The target is a glutaredoxin domain-containing protein from Marchantia polymorpha.

Target sequence: MICSKNSENAVVVYSKSWCPYCGRVKSLFRELGVEFLLIELDNLVEEQEVQEALRRLTRQSTVPNIFIGGKHIGGCDDTMDLHRRGQLMPLLTAAGAKISKS

Starting nanobody, numbered sequentially along the chain: QVQLQESGGGLVQAGDSLRLSCAASGRISSDYIMGWFRQAPGKEREFVAASASNKFYADSVKGRFTISRNNAKNTVYLQMNSLKPEDTAVYYCVAVRLYRDGGSGSARAYAYWGQGTQVTVSS

Folding the sequences together gives this model.
């Protein structure tokens, strides 16, 4: 279930719609023009099951929880660190993420 | 630091197949995202294929191109079937490593690019 979403999509963001850190990551990706699969956990009937599966897979219990090219990136701080270092865009493009901003 | 060298490009006719190779100077582990990009004259470099935890393809090459890798030989391949004139481009290999400094440190991602190999498809 989450393994297929993570492997089939270049960028996956596990989020809760009320979370400010999730909002920051979503805003960054939208500003950069990056297409991503958004999974708002608080909108799922199976919220608790997905959260537990993510915790087992990644040892991260928090949102946002981000995967690029099927690799676990981490959360908001990890994503912002990659961006600050100039490493986020090369990673996204190498993983085949669609960048629609021209 | 990883150095990449592409080979296998050339001039072929539409409908033909080619296999590109990308030899890495260092060990490429499963932690590397390996990929292929291409750049036609006067166009921006575009994504072709990636090999990470799964394989991803540009829509324009799905069903025709296959990425594969042999980590023991430090080599990545791009099998290109049913080639079209619009596939004409310089093809670049890329390697991206994602890791954490000291295991719990900041995430880091480094990208290494090859010099490219020309593929020309005539009609």
């Amino acid at each position: 279930m989450i393994c297929s979403k993570n492997s089939e999509n270049a960028v996956v963001v596990y989020s809760k719609s009320w979370c400010p850190y999730c909002g920051r990551v979503k805003s960054l990706f939208r500003e950069l023009g990056v297409e991503f699969l958004l999974i708002e956990l608080d909108n799922l009937v199976e919220e608790q099951e997905v959260q537990e599966a993510l915790r087992r897979l990644t040892r991260q219990s928090t949102v946002p929880n981000i995967f690029i090219g099927g690799k676990h990136i981490g959360g908001c701080d990890d994503t912002m660190d990659l961006h600050r270092r100039g490493q986020l865009m090369p990673l996204l493009t190498a993983a085949g993420a669609k960048i629609s901003k021209s | 630091q990883v150095q990449l060298q592409e080979s296998g490009g050339g001039l072929v006719q539409a409908g033909d197949s080619l296999r590109l190779s990308c030899a890495a100077s260092g060990r490429i582990s499963s932690d590397y995202i390996m990929g292929w990009f291409r750049q036609a004259p006067g166009k921006e470099r575009e994504f072709v294929a990636a090999s990470a935890s799964n394989k991803f393809y540009a829509d324009s090459v799905k069903g025709r191109f296959t990425i594969s890798r042999n980590n023991a030989k430090n080599t990545v391949y791009l099998q290109m079937n049913s080639l079209k004139p619009e596939d004409t481009a310089v093809y670049y290999c890329v390697a991206v490593r994602l890791y954490r400094d000291g295991g719990s440190g900041s995430a880091r991602a480094y990208a290494y690019w090859g010099q490219g190999t020309q593929v020309t498809v005539s009609s």

Nothing here was measured experimentally; all structures and binding effects are computational predictions.

## Mutant 1: F56W and A107L

Both substitutions enlarge a hydrophobic side chain of the binder. F56, in CDR2, lies against target E8, N9 and A10, while A107, in CDR3, touches the target's helical L82. The pair is predicted to be neutral, so the starting nanobody remains the parent sequence.

W56 shifts to target A10, G69 and A95, and L107 reaches I73 as well as L82, but binder S53 loses its hydrogen bond to the target G69 backbone. These gains and losses may cancel.

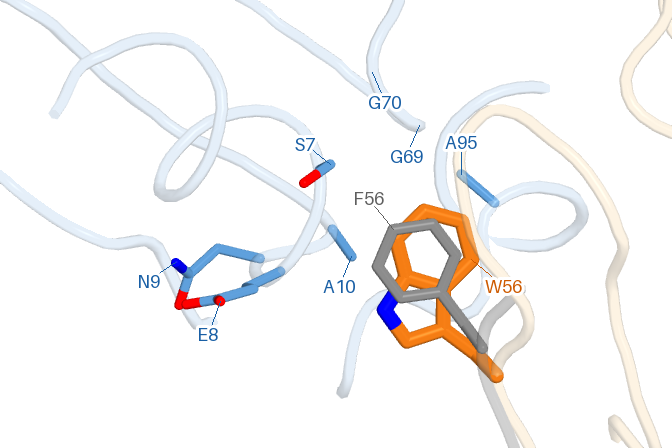
F56W near target E8, N9, A10, G69 and A95, with the old side chain in gray, the new one in orange and target residues in blue. Each close-up shows one of several predicted models, with close polar atoms joined by dashes; only those that persist from model to model count as bonds in the text.

## Mutant 2: A52G

This substitution removes the methyl group of binder A52, a CDR2 residue resting on G69 in a target loop. The mutant is predicted to bind worse and is set aside. It cannot be placed reliably on the target, so its contacts are unknown. Glycine may make CDR2 too flexible in this particular sequence context.

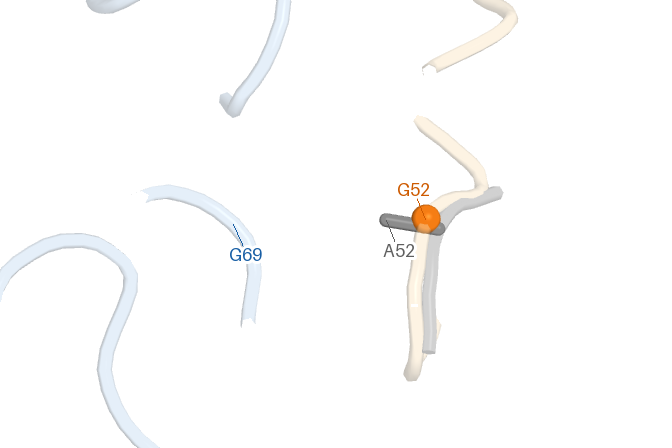
A52G beside target G69.

## Mutant 3: S53G

Here glycine replaces binder S53, which hydrogen-bonds from CDR2 to the backbone of target G69 and lies against G70. The substitution is expected to hurt, and the parent sequence stands. No dependable model of the complex emerges, but the serine hydroxyl may help position CDR2 in the starting nanobody.

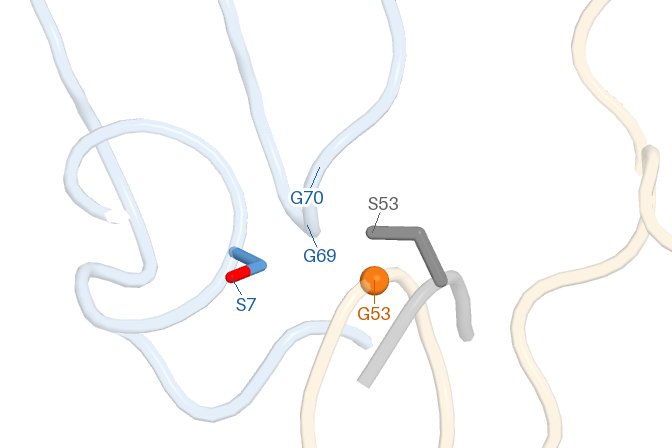
S53G with target S7, G69 and G70.

## Mutant 4: F56Y and A107N

Polar groups enter at two binder positions: F56, which covers target E8, N9 and A10, and A107, which meets target L82. Together they are predicted to be strongly deleterious, and neither is kept. The binding geometry becomes uncertain. An amide beside a leucine could lose water without gaining a hydrogen-bond partner, although its effect cannot be separated from that of the tyrosine.

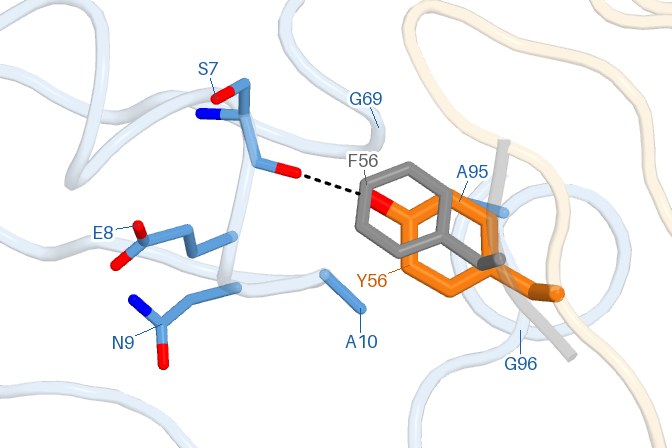
F56Y among target S7, E8, N9, A10 and G69.

## Mutant 5: D59Q and Y110W

Binder D59, in CDR2, only grazes target K98, and binder Y110, in CDR3, is similarly marginal against target Q87. Replacing them with glutamine and tryptophan is expected to hurt, leaving the parent sequence unchanged. There is no trustworthy structure to explain why. Losing a negative charge near the lysine is one possibility, and the bulk of the indole is another.

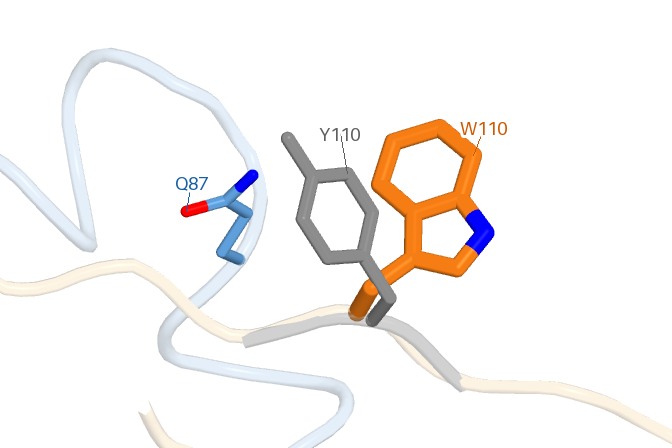
Y110W next to target Q87.

## Mutant 6: D59E and A109S

This mutant lengthens binder D59, at the fringe of target K98, and adds a hydroxyl to A109 in CDR3. That alanine touches target L91 and hydrogen-bonds through its backbone to target Q87. Predicted binding is worse, so both substitutions are dropped. The new contacts are unresolved, but a hydroxyl may suit the leucine surface poorly, or the longer acid may fit less well.

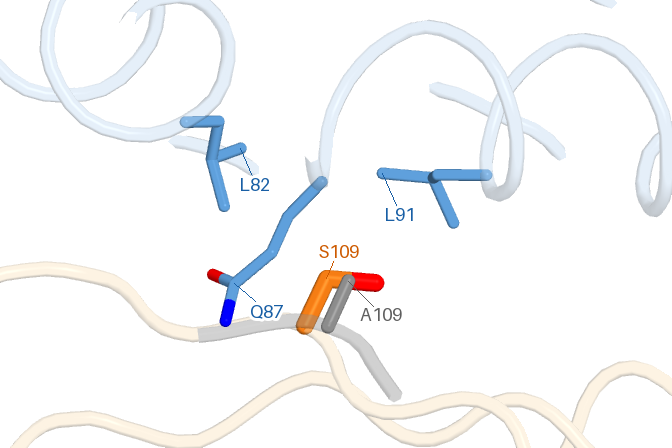
A109S with target L82, Q87 and L91.

## Mutant 7: S53L and A111D

Leucine replaces binder S53, the hydrogen-bond partner of the target G69 backbone, and aspartate replaces A111, a CDR3 residue that brushes target P90. The combination is predicted to be deleterious and is not retained. Its position on the target is unclear. Leucine cannot supply the serine's side-chain hydrogen bond, and a carboxylate is a poor match for a proline ring, so either could contribute.

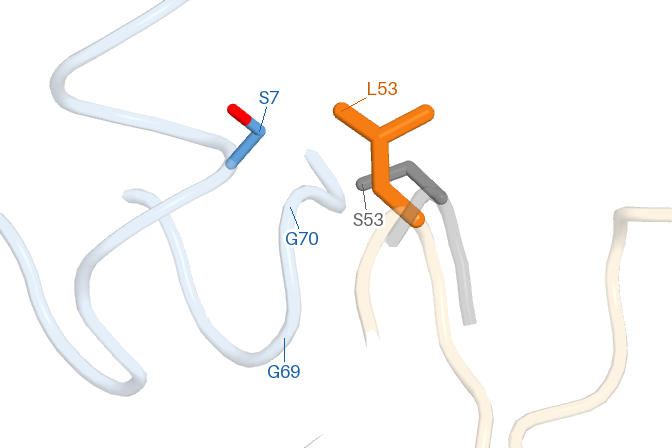
S53L near target S7, G69 and G70.

## Mutant 8: N54G and A107M

Binder N54, in CDR2, lies against target S7 and hydrogen-bonds to its backbone. It becomes glycine, while binder A107, touching target L82, becomes methionine. This mutant is predicted to bind far better and becomes the parent sequence.

M107 spans target I73 and L82, joining a strand and a helix through nonpolar contact. G54 keeps only a faint contact with target S7, and binder S53 now hydrogen-bonds to the target G70 backbone. Flexible methionine may fit the hydrophobic patch well, while glycine may let CDR2 settle differently. Neither can be credited alone, particularly as L107 reaches the same two residues in the neutral mutant 1.

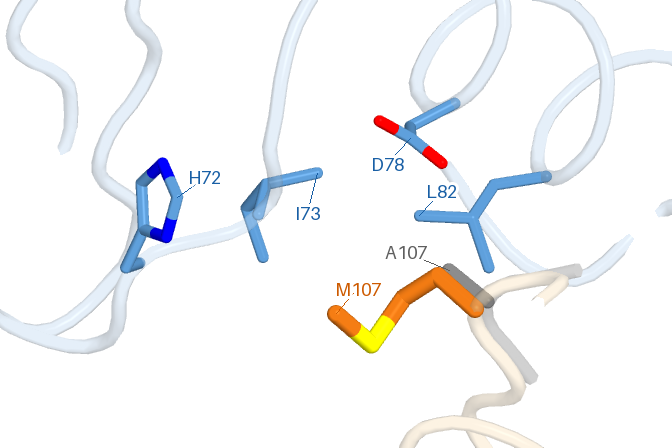
A107M among target H72, I73, D78 and L82.

## Mutant 9: A52L and R100H

Binder A52, against target G69, grows to leucine. Histidine replaces R100, a CDR3 residue that forms a salt bridge with target D78 and a hydrogen bond to the I73 backbone. The pair is expected to hurt greatly and is discarded. With no reliable complex to inspect, the reasons are tentative: leucine may crowd the target loop, and the shorter, mostly uncharged histidine is unlikely to reproduce arginine's interactions.

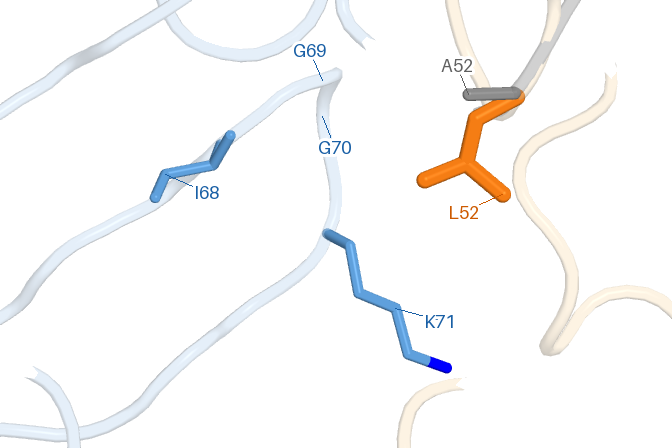
A52L beside target I68, G69, G70 and K71.

## Mutant 10: S53H and S106T

Two binder serines are enlarged. S53 rests on target G70 and hydrogen-bonds to its backbone, whereas S106, in CDR3, now has little contact with target D81. The mutant is predicted to bind worse than the parent sequence, which is retained.

H53 still touches target G70, but its hydrogen bond now runs from backbone to backbone with G69. T106 remains peripheral. The clearer change is at position 53, suggesting that the ring is a poor exchange for the small hydroxyl.

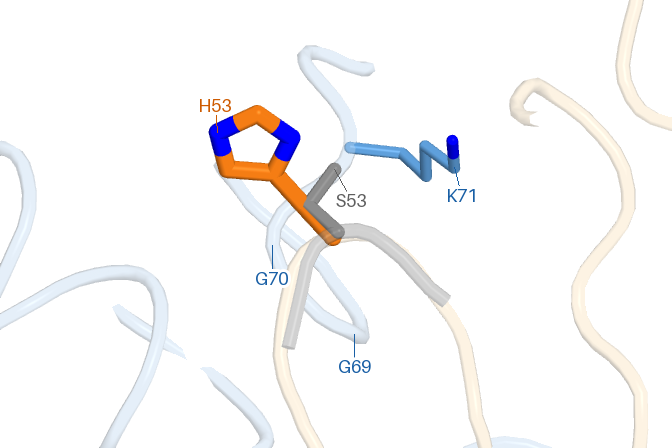
S53H with target G69, G70 and K71.

## Mutant 11: S53Y and F56Y

Tyrosine replaces both binder S53, hydrogen-bonded to target G70, and binder F56, which in this parent sequence covers target S7 through A10 and G69. The predicted effect is deleterious, and neither tyrosine is carried forward.

Y53 touches target N6, S7 and G70 and makes a main-chain hydrogen bond with G69. Y56 bonds to the target N6 backbone but leaves E8. The added contacts may not repay the loss of the serine's bond and the cost of accommodating larger polar groups.

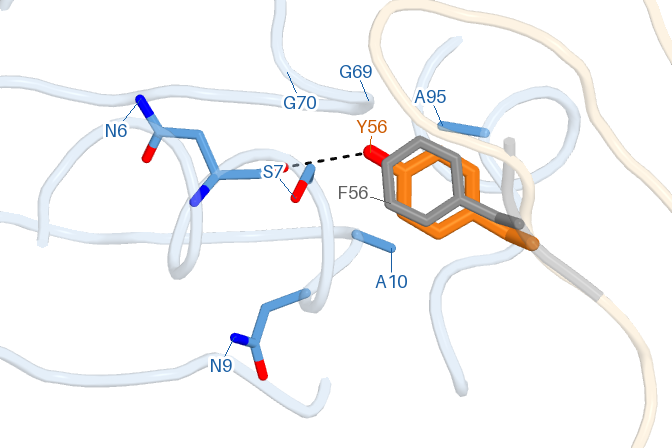
F56Y among target N6, S7, N9, A10 and G69.

## Mutant 12: S29D

A negative charge is introduced at binder S29, a CDR1 residue with no persistent target contact. The substitution is predicted to be neutral and is not adopted. Aspartate finds no lasting partner either, which probably explains why it matters so little.

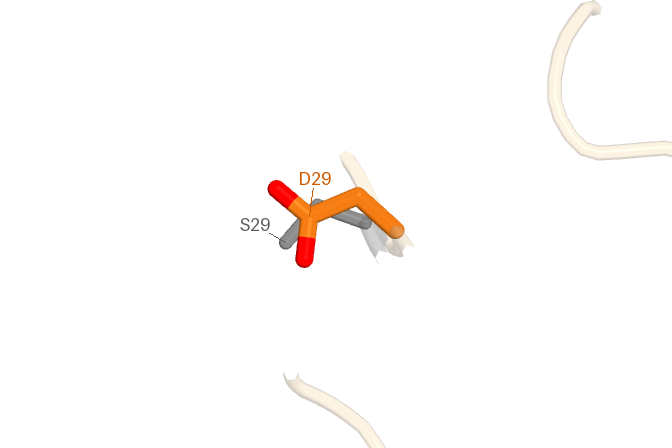
S29D, with no target residue close enough to be drawn.

## Mutant 13: S53R and R100Q

Arginine replaces binder S53 at target G70. Glutamine replaces binder R100, which pairs with target D78 and bonds to the I73 backbone. Binding is predicted to be far worse, and the parent sequence stays.

No well-defined complex results. Glutamine cannot form a salt bridge, and both mutants lacking R100 fare very poorly, consistent with an important role for that charge. Both also enlarge a CDR2 residue, however, so the cause is not isolated.

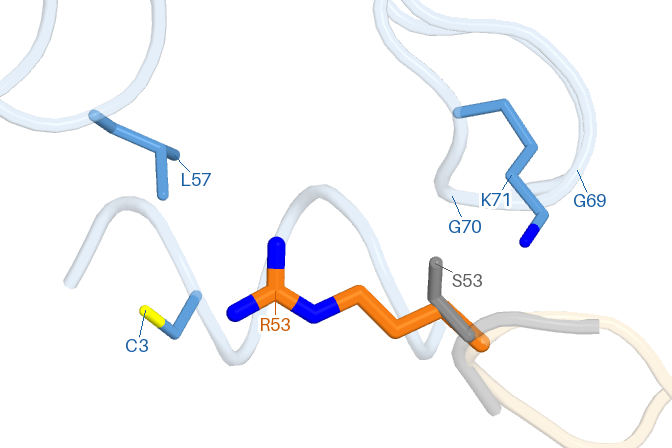
S53R with target C3, L57, G69, G70 and K71.

## Mutant 14: S53Y

Tyrosine now replaces binder S53 on its own, removing the hydroxyl that bonds to the target G70 backbone. This is expected to hurt, so serine is kept. Y53 lies against target S7 and G70 and shares a backbone hydrogen bond with G69. The substitution is thus unfavorable even without F56Y, perhaps because a large ring hinders close approach to the target loop.

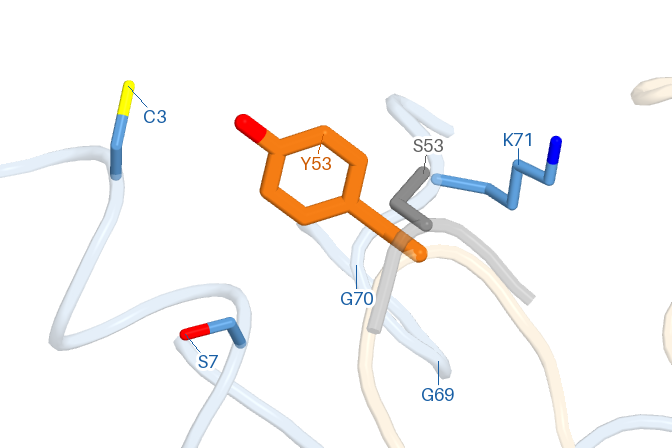
S53Y near target C3, S7, G69, G70 and K71.

## Mutant 15: S53G and A111V

Binder S53 gives up the side chain that bonds to target G70, and binder A111, only just reaching target P90, grows to valine. The pair is predicted to be beneficial, and both substitutions enter the parent sequence.

G53 forms a backbone hydrogen bond with target G69, and V111 sits against P90, although binder V96 loses contact with target A94. Valine offers a plausible nonpolar match for the proline ring. Since S53G alone is predicted to hurt in mutant 3, either valine outweighs that cost or the earlier substitutions, including the neighboring N54G, make glycine more suitable here.

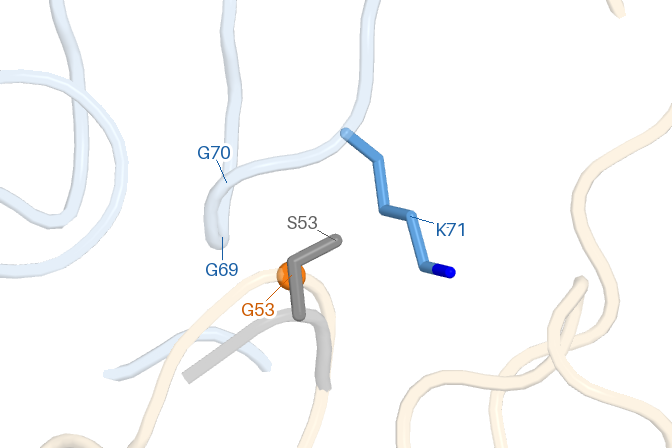
S53G beside target G69, G70 and K71.

## Mutant 16: S30Q and G53L

Glutamine replaces S30 in the binder's CDR1, and leucine replaces binder G53. Both old residues hydrogen-bond through their backbones, to target K71 and G69 respectively. The substitutions are predicted to be strongly deleterious and are rejected.

Q30 preserves the bond to target K71. L53 touches target N6, S7 and G70 but loses the bond to G69. Leucine is therefore the likelier cause, in keeping with the other large residues at this position, although glutamine may contribute.

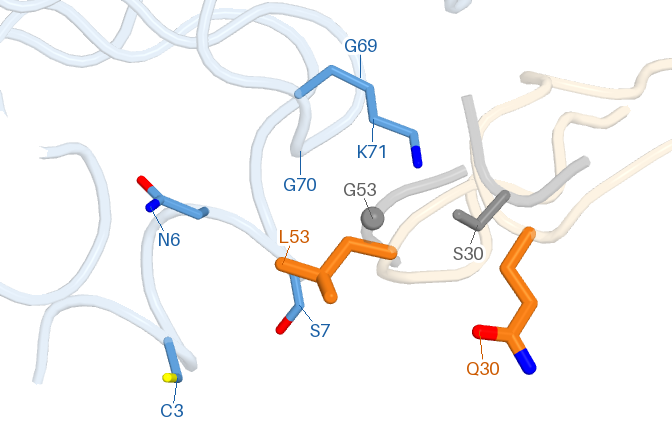
G53L and S30Q with target N6, S7, G69, G70 and K71.

## Mutant 17: A52G

Binder A52, still resting on target G69, again loses its methyl group, this time next to G53 and G54. The substitution is expected to help and joins the parent sequence.

G52 makes only light contact with target G69 and K71, so the contacts do not explain the gain. Three consecutive glycines may permit a backbone shape that follows the target loop more comfortably. The opposite prediction in mutant 2 shows how much a substitution can depend on the rest of the binder.

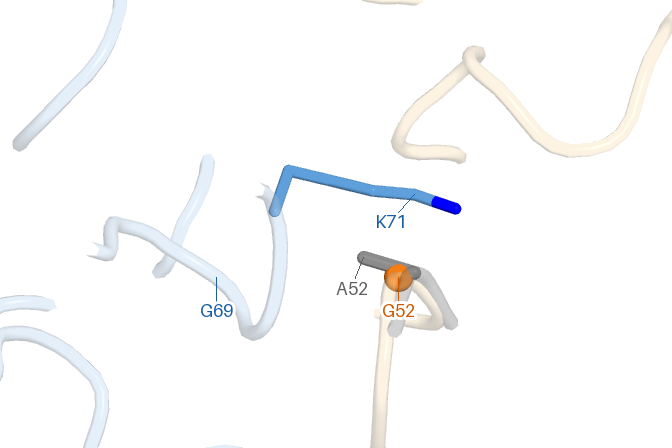
A52G with target G69 and K71.

## Mutant 18: K55T and Y110D

Threonine replaces binder K55, a CDR2 residue that skims target S7, and aspartate replaces binder Y110, in slight contact with target Q87. The outcome is predicted to be neutral, and the parent sequence is unchanged. T55 remains marginal, while D110 gains a hydrogen bond to target Q87. At the interface edge, such a bond may do little more than replace one with water.

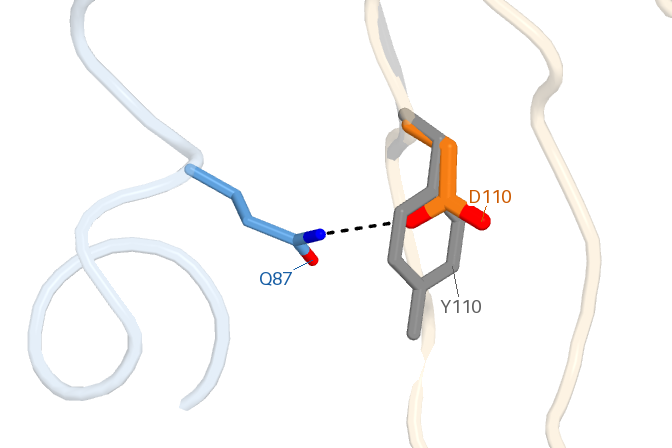
Y110D next to target Q87.

## The final design and the target's preferences

The best design is mutant 17, which carries A52G, S53G, N54G, A107M and A111V. It is predicted to bind far better than the starting nanobody, and its interface is modelled with confidence.

Final sequence: QVQLQESGGGLVQAGDSLRLSCAASGRISSDYIMGWFRQAPGKEREFVAASGGGKFYADSVKGRFTISRNNAKNTVYLQMNSLKPEDTAVYYCVAVRLYRDGGSGSMRAYVYWGQGTQVTVSS

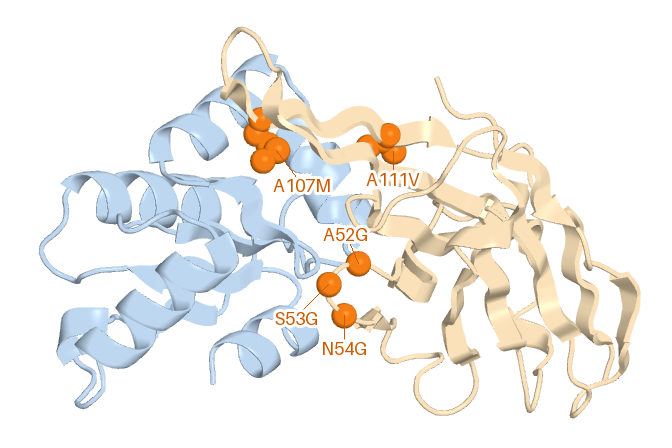
The final complex, with the target in pale blue, the binder in pale orange and side chains that differ from the start as orange spheres.

The predictions favor a binder that covers the target's hydrophobic strand and helix surfaces with nonpolar CDR3 side chains. Binder M107 spans target I73 and L82, binder L98 and A109 meet target L91, and binder V111 meets target P90. Framework F37 and F47, with A50 of CDR2, cover target T93 through G96, while binder F56 lays an aromatic ring across target S7 through A10.

Charged and polar contacts surround this surface. Binder R100 pairs with target D78 and bonds to the I73 backbone, and it appears worth preserving. The final model also has salt bridges from binder D59 and R108 to target K98 and D81 respectively, and hydrogen bonds from the backbones of binder S30 and A109 to target K71 and Q87.

Opposite the target's G69 and G70, the predictions favor very small residues. Glycines at binder positions 52 to 54 suit the final sequence, although neither A52G nor S53G is expected to help the starting nanobody alone. The clearest thing to avoid is bulk at binder position 53. Paired substitutions argue more tentatively against enlarging position 52, removing R100, or placing polar side chains at binder positions 107, 109 and 111.